Designing a minibinder for an AlpA family transcriptional regulator

Our target is an AlpA family transcriptional regulator from Alphaproteobacteria.

Target sequence: MADAAAAPGSAGADAPLVIRPGDRLIDLKEVKARTSLSTATIYRRRGRTFPRSYPISESRVAWLQSDVDRWIQEQISKGQ

Starting binder sequence: MTRKEKIELLEELFEEMKKLLEKPFSEEEMRKEALKLAGDYNEKQIDAYLEFVDAIEDYREMTFEELKEMLRYLDEEELDRFEFAFQFFIENYQ

In silico complex, binder last:
């Protein structure tokens, strides 16, 4: 039974952060290494044509690795 | 320079950069010009500028409010890269 409640006090936002077993949060540096995207591109397109970020503190954001990997697969599929 | 002062500088540079971006730019030509000047700069500097060039269309579309939100989350290394790239662009395309 998967009754994960929202964790109050999660960094910066009241929206719940949902992480599947085996998933990881990755920071901007790792997103850039995986995607070759520029910082400005990532931030401008997040939550639109790039996966959303999650605030993990007042000064830090992260992305779900699975979201980023899925986005990468989608880009590869579009180029085929 | 304090983090606050650096962010204020970047906001000012962004406004100046946006005025220059009102005209069109070719990424290919901008890369070629940067590589001609590469001998005057170290690898980190050139990489920061080439990253800026790769994102030129996103900067053209970016609002000032989007810039301010992004800057809140960048570490000092990223802020330094933005500072160099914005200044380099402005100095060479004014």
């Amino acid at each position: 039974m998967a009754d994960a409640a929202a964790a109050p006090g999660s960094a910066g936002a009241d929206a719940p952060l949902v992480i599947r077993p085996g998933d990881r949060l990755i920071d901007l540096k790792e997103v850039k290494a995986r995607t070759s995207l520029s910082t400005a591109t990532i931030y401008r397109r997040r939550g639109r044509t790039f996966p959303r970020s999650y605030p993990i503190s007042e000064s830090r954001v992260a992305w779900l690795q699975s979201d980023v990997d899925r986005w990468i697969q989608e880009q590869i599929s579009k180029g085929q | 320079m304090t983090r606050k002062e650096k962010i204020e500088l970047l906001e000012e540079l962004f406004e100046e950069m946006k005025k220059l971006l009102e005209k069109p730019f070719s990424e290919e030509e901008m890369r070629k010009e940067a590589l001609k000047l590469a001998g005057d700069y170290n690898e980190k500097q050139i990489d920061a500028y080439l990253e800026f060039v790769d994102a030129i269309e996103d900067y053209r579309e970016m609002t000032f409010e989007e810039l301010k939100e992004m800057l809140r989350y960048l570490d000092e290394e990223e802020l330094d890269r933005f500072e160099f790239a914005f200044q380099f662009f402005i100095e060479n395309y004014q």

Every structure and every change in binding described here is a computer prediction, plausible but never measured.

1. We begin with Glu61Met, in the binder's third helix, and predicted binding is about the same. The glutamate lies against the target's Arg44, and methionine takes over that packing, while the binder's Met70 picks up a contact with target Thr39. A long side chain can apparently rest against this arginine with or without a negative charge. We keep the starting design.

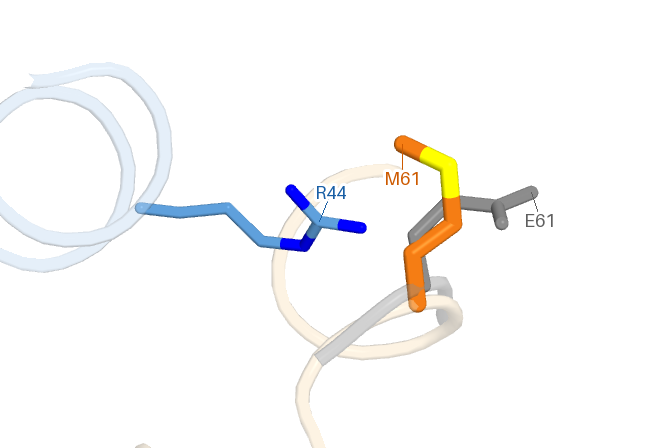
Glu61Met beside target Arg44, with the old side chain in gray, the new one in orange and the target's residues in blue. The close-ups each come from a single predicted structure, whose polar contacts are dashed; the discussion ignores those that don't recur across predictions.

2. Next comes Tyr73Ser, in the binder's fourth helix, which makes predicted binding stronger. The tyrosine packs against the target's Tyr43, Ser59, Arg60 and Val61. Serine gives up that packing and forms a hydrogen bond to Tyr43, and elsewhere a backbone hydrogen bond between binder Glu51 and target Ser38 disappears. Perhaps a small polar group fits beside Tyr43 more comfortably than a bulky ring does. This becomes the best design so far, and we carry Ser73 forward.

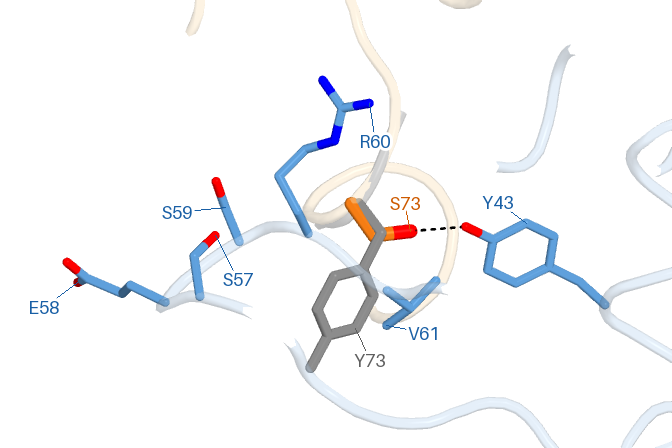
Tyr73Ser with target Tyr43 and the stretch from Ser57 to Val61.

3. With Ala55Gly, in the third helix, predicted binding is much weaker. The alanine only grazes the target's Ser38, Ala40 and Thr41, and glycine stays near Ser38 and Thr41 while losing Ala40. So small a change in contact hardly explains the result. Glycine does make a helix more flexible, which may matter in one that also carries the binder's Glu51 and Asp58. Alanine stays.

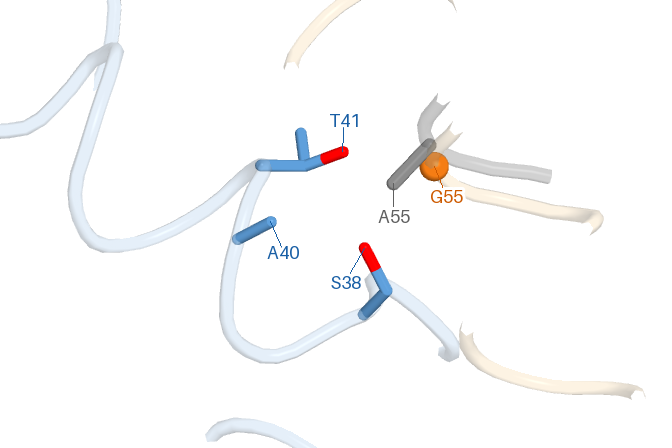
Ala55Gly with target Ser38, Ala40 and Thr41.

4. At the same position we try Ala55Ile, and predicted binding again comes out far weaker than for the best design so far. The binder can no longer be placed reliably on the target, so we have no new contacts to read. Since even alanine brushes the target, a branched side chain probably has too little room. Taken with glycine, this suggests a need for something small that also favors a helix.

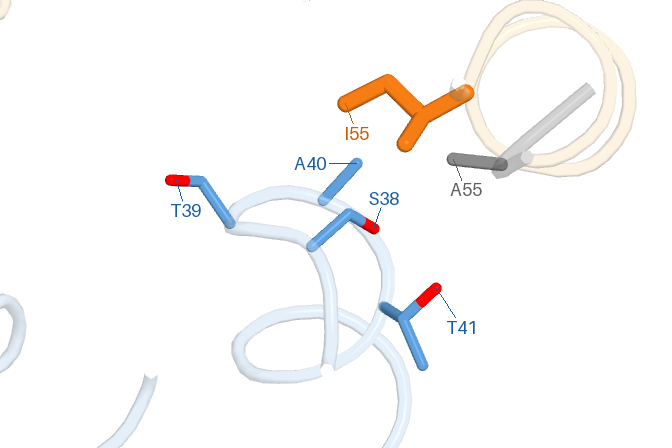
Ala55Ile with the target segment from Ser38 to Thr41.

5. Asp54Lys reverses a charge in the third helix and leaves predicted binding essentially unchanged. The aspartate has no stable contact with the target, whereas lysine reaches the backbone of target Ser36 and forms a hydrogen bond. The backbone bond between binder Glu51 and target Ser38 also returns. New hydrogen bonds need not bring a net gain, possibly because these groups bond just as well to water. We leave this swap behind.

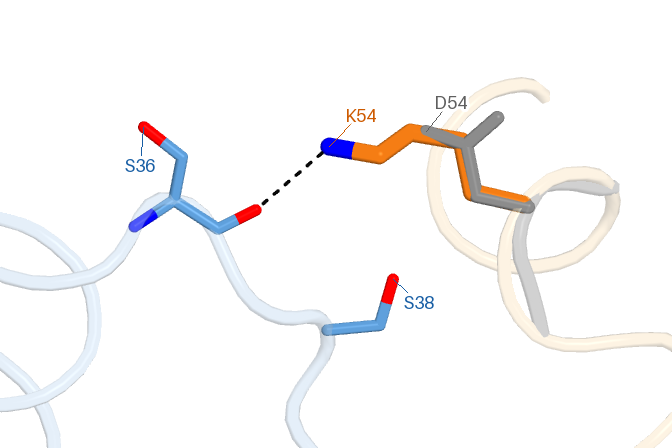
Asp54Lys with target Ser36 and Ser38.

6. Now take Glu66Leu, in the fourth helix, where predicted binding holds about level. Glutamate forms a salt bridge with the target's Arg44, and leucine packs against that residue instead. Once more, binder Glu51 regains its backbone bond to target Ser38. Arginine has a hydrocarbon stem as well as a charged tip, so nonpolar packing may make up for the lost charge pair. The best design so far keeps Glu66.

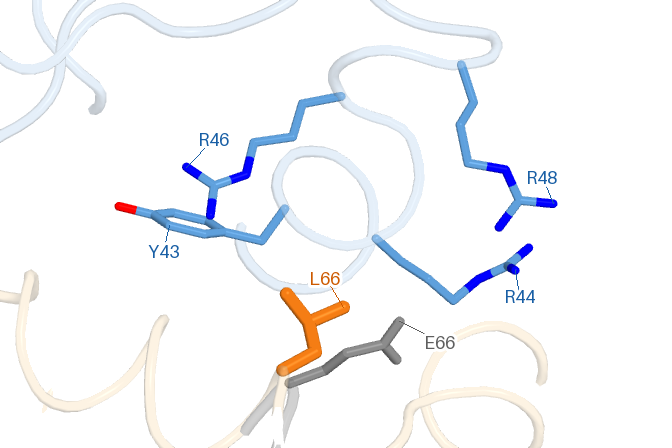
Glu66Leu with target Tyr43, Arg44, Arg46 and Arg48.

7. Glu78Asp shortens a side chain in the binder's fifth helix by one carbon, and predicted binding becomes much weaker. The glutamate packs against target Leu28, forms a salt bridge with Lys32 and hydrogen bonds to Thr39. Aspartate loses these and pairs with target Lys29 instead. The binder's Leu74 also comes away from target Tyr43, although its Glu51 recovers the backbone bond to Ser38. The charge is the same, so reach seems to matter, and we retain the glutamate.

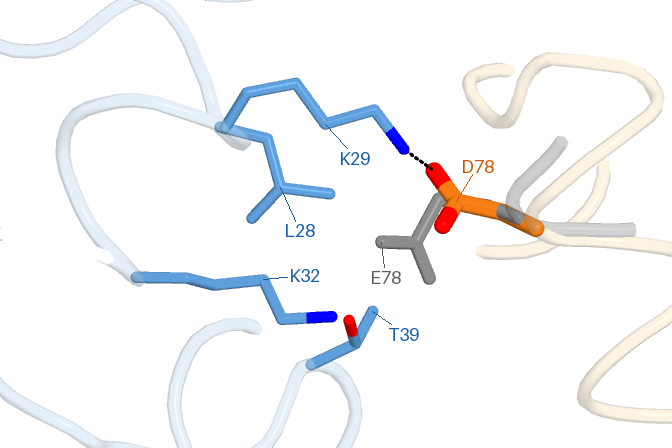
Glu78Asp with target Leu28, Lys29, Lys32 and Thr39.

8. Returning to the fourth helix, Glu66Met gives weaker predicted binding. The salt bridge to target Arg44 is gone, and methionine makes only glancing contact with the arginine. Leucine lost the same charge but packed against Arg44 and held level. We can infer that either kind of contact will serve, and that the more flexible methionine supplies neither well. The swap is dropped.

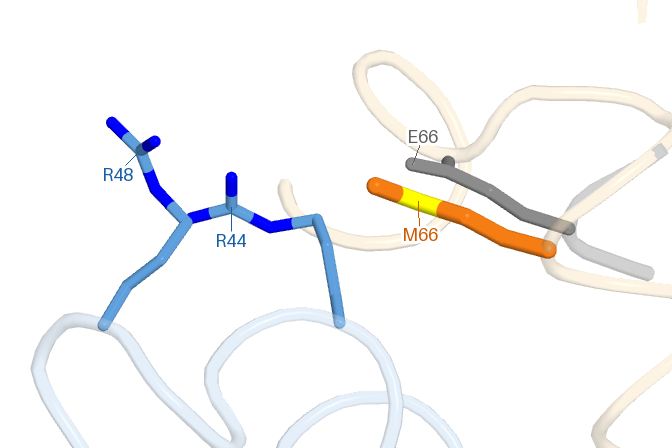
Glu66Met with target Arg44 and Arg48.

9. For Glu78Ala, predicted binding is far weaker, and no dependable arrangement of the complex emerges. A methyl group has neither glutamate's reach toward target Leu28 nor the carboxylate that engages Lys32 and Thr39. We cannot inspect the new contacts, but the result suggests that Glu78 helps fix where the binder sits. It stays in place.

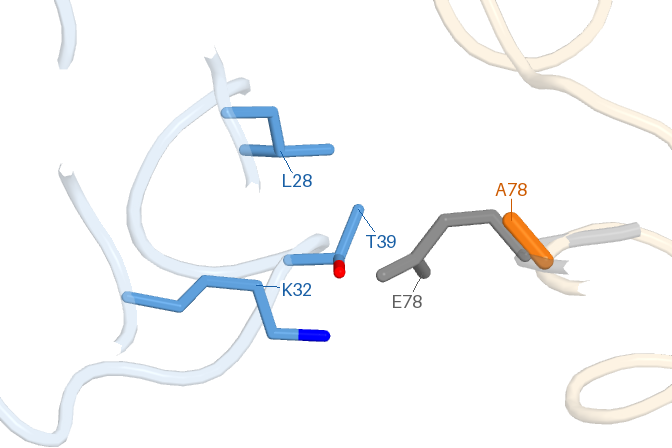
Glu78Ala with target Leu28, Lys32 and Thr39.

10. Glu51Asp, in the third helix, weakens predicted binding. The glutamate forms a salt bridge with target Lys32, packs against Ser38, and hydrogen bonds to both the backbone and the side chain of Thr39. Aspartate keeps most of this and even adds hydrogen bonds with Ser38, but it loses the one to the Thr39 side chain. That bond may be especially valuable, or the shorter residue may hold its other contacts in poorer geometry. We stay with Glu51.

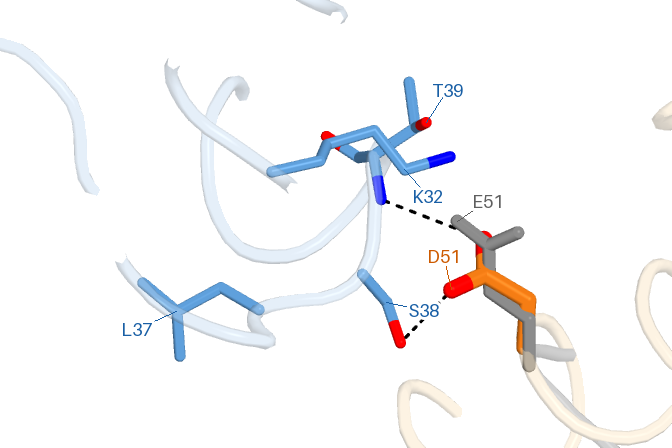
Glu51Asp with target Lys32, Leu37, Ser38 and Thr39.

11. When we make Glu78Met, predicted binding is much weaker. Methionine preserves the packing against target Leu28 and extends it to Lys29, and the binder's Met70 gains a contact with target Thr39. However, the salt bridge to Lys32 and the hydrogen bond to Thr39 both vanish. Aspartate offered charge without length, and methionine offers length without charge, so this site appears to need both. We discard the swap.

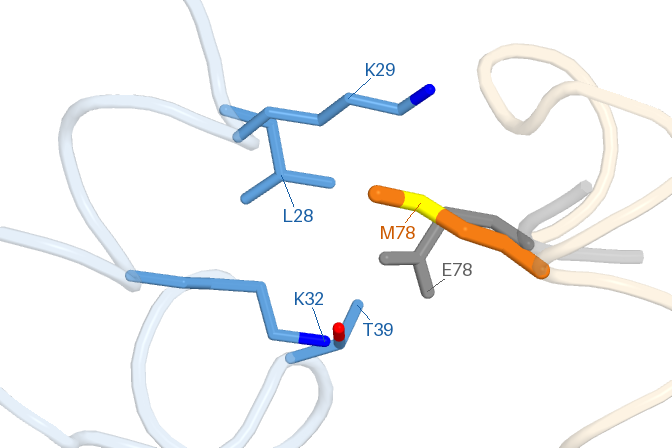
Glu78Met with target Leu28, Lys29, Lys32 and Thr39.

12. The swap Glu51Tyr leaves predicted binding far weaker, with the binder's position on the target too uncertain to interpret. Tyrosine has no negative charge to offer target Lys32, and its ring is probably hard to fit where glutamate meets Ser38 and Thr39. Aspartate, which kept the charge and stayed compact, cost less. The best design so far is unchanged.

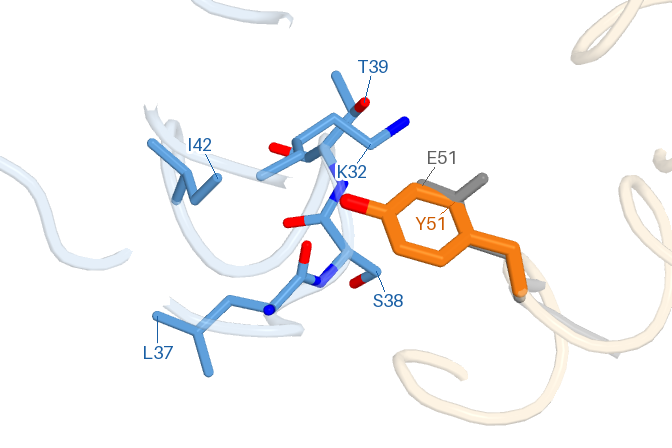
Glu51Tyr, laid onto the earlier design's pose, with target Lys32, Leu37, Ser38, Thr39 and Ile42.

13. Moving to the fifth helix, Phe82Met yields stronger predicted binding. Phenylalanine packs against target Thr39, while methionine only brushes it, and the backbone bond between binder Glu51 and target Ser38 reappears. That bond also returned in designs that did no better, so it is unlikely to be the whole explanation. A slimmer, more flexible side chain may let the neighboring residues settle around Thr39. We adopt Met82 alongside Ser73 as the best design so far.

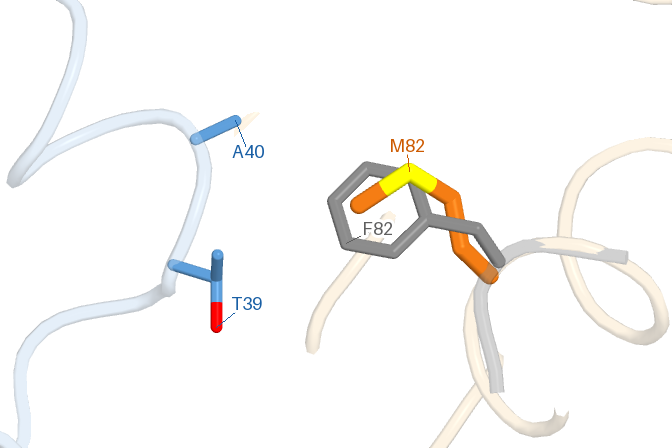
Phe82Met with target Thr39 and Ala40.

14. Ile46Met, in the third helix, makes no appreciable difference to predicted binding. Neither isoleucine nor methionine has a lasting contact with the target. Exchanging one hydrophobic residue for another away from the interface would be expected to do little, provided the fold tolerates it. We keep Ile46.

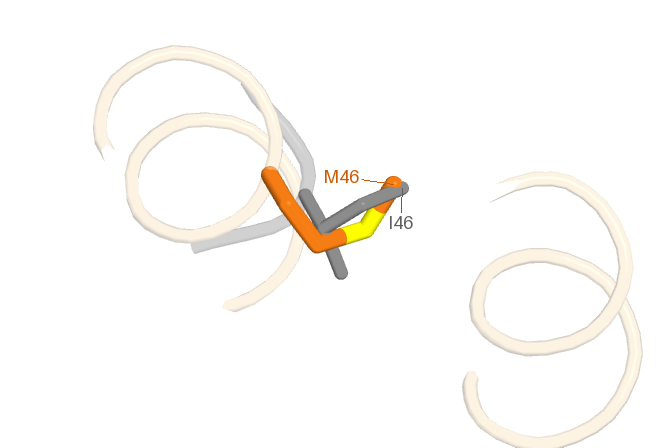
Ile46Met, with no target residue close enough to be drawn.

15. With Glu78Asn, predicted binding is much weaker than for the best design so far. Asparagine hydrogen bonds to target Lys32 and Thr39, so it finds glutamate's polar partners. But it is neutral and shorter, and it loses the salt bridge and the packing against Leu28. The neighboring binder residue, Glu77, also loses its salt bridge with target Lys29. Hydrogen bonds alone seem unable to stand in for a long acidic side chain, and Glu78 remains.

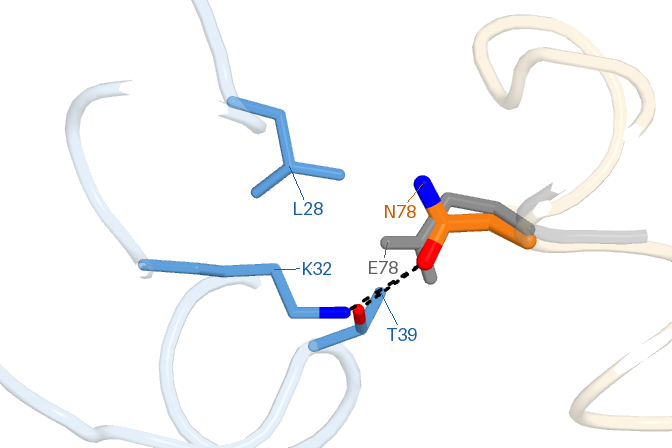
Glu78Asn with target Leu28, Lys32 and Thr39.

16. Glu66Asp, in the fourth helix, makes predicted binding weaker. Glutamate reaches target Arg44 to form its salt bridge, while the shorter aspartate has no steady partner on the target. This fits what we saw with leucine and methionine: what appears to count is firm contact with the arginine, whether by charge or by packing. We do not keep the swap.

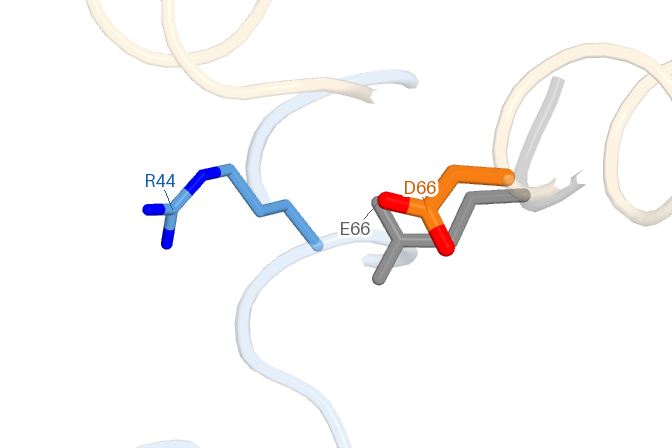
Glu66Asp with target Arg44.

The best design overall carries Tyr73Ser and Phe82Met. Its predicted binding is stronger than that of the starting design, and its interface is modelled with confidence.

Final binder sequence: MTRKEKIELLEELFEEMKKLLEKPFSEEEMRKEALKLAGDYNEKQIDAYLEFVDAIEDYREMTFEELKEMLRSLDEEELDRMEFAFQFFIENYQ

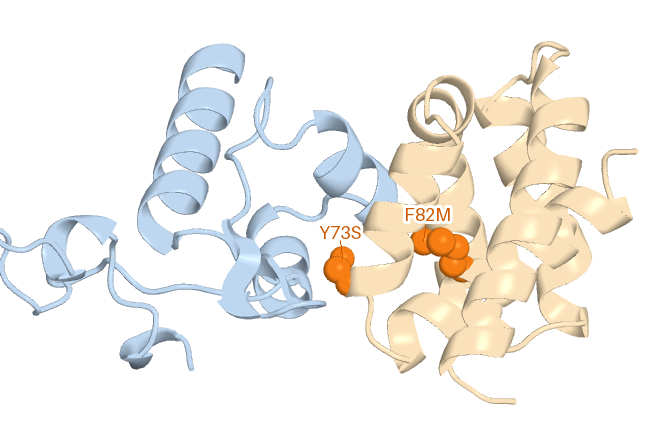
The whole final complex, with the target in pale blue, the binder in pale orange and the side chains that differ from the start as orange spheres.

So what does this target want from a binder? Above all, the predictions favor glutamates at binder positions 51 and 78, both engaging the target's Lys32 and Thr39. Glu51 also meets Ser38, and Glu78 packs against Leu28. Length and charge appear to matter together, since even aspartate weakens predicted binding at either position. Nearby, position 55 does best with alanine, and both glycine and the bulkier isoleucine are to be avoided.

Around the target's Arg44, the predictions allow more freedom. Binder position 61 accepts glutamate or methionine, and position 66 accepts glutamate or leucine, though methionine and aspartate there fall short of firm contact. In the final model, the binder's Asp58, Glu69 and Glu77 also pair with the target's Arg45, Arg46 and Lys29, respectively, while Tyr59, Met62, Met70 and Leu74 provide packing along the stretch from Thr39 to Arg44. None of these was swapped, so their individual importance is untested.

Finally, the predictions favor lighter side chains at binder positions 73 and 82: a serine that hydrogen bonds to target Tyr43, and a methionine that just brushes Thr39. An aromatic ring at either position packs more against the target, yet gives weaker predicted binding.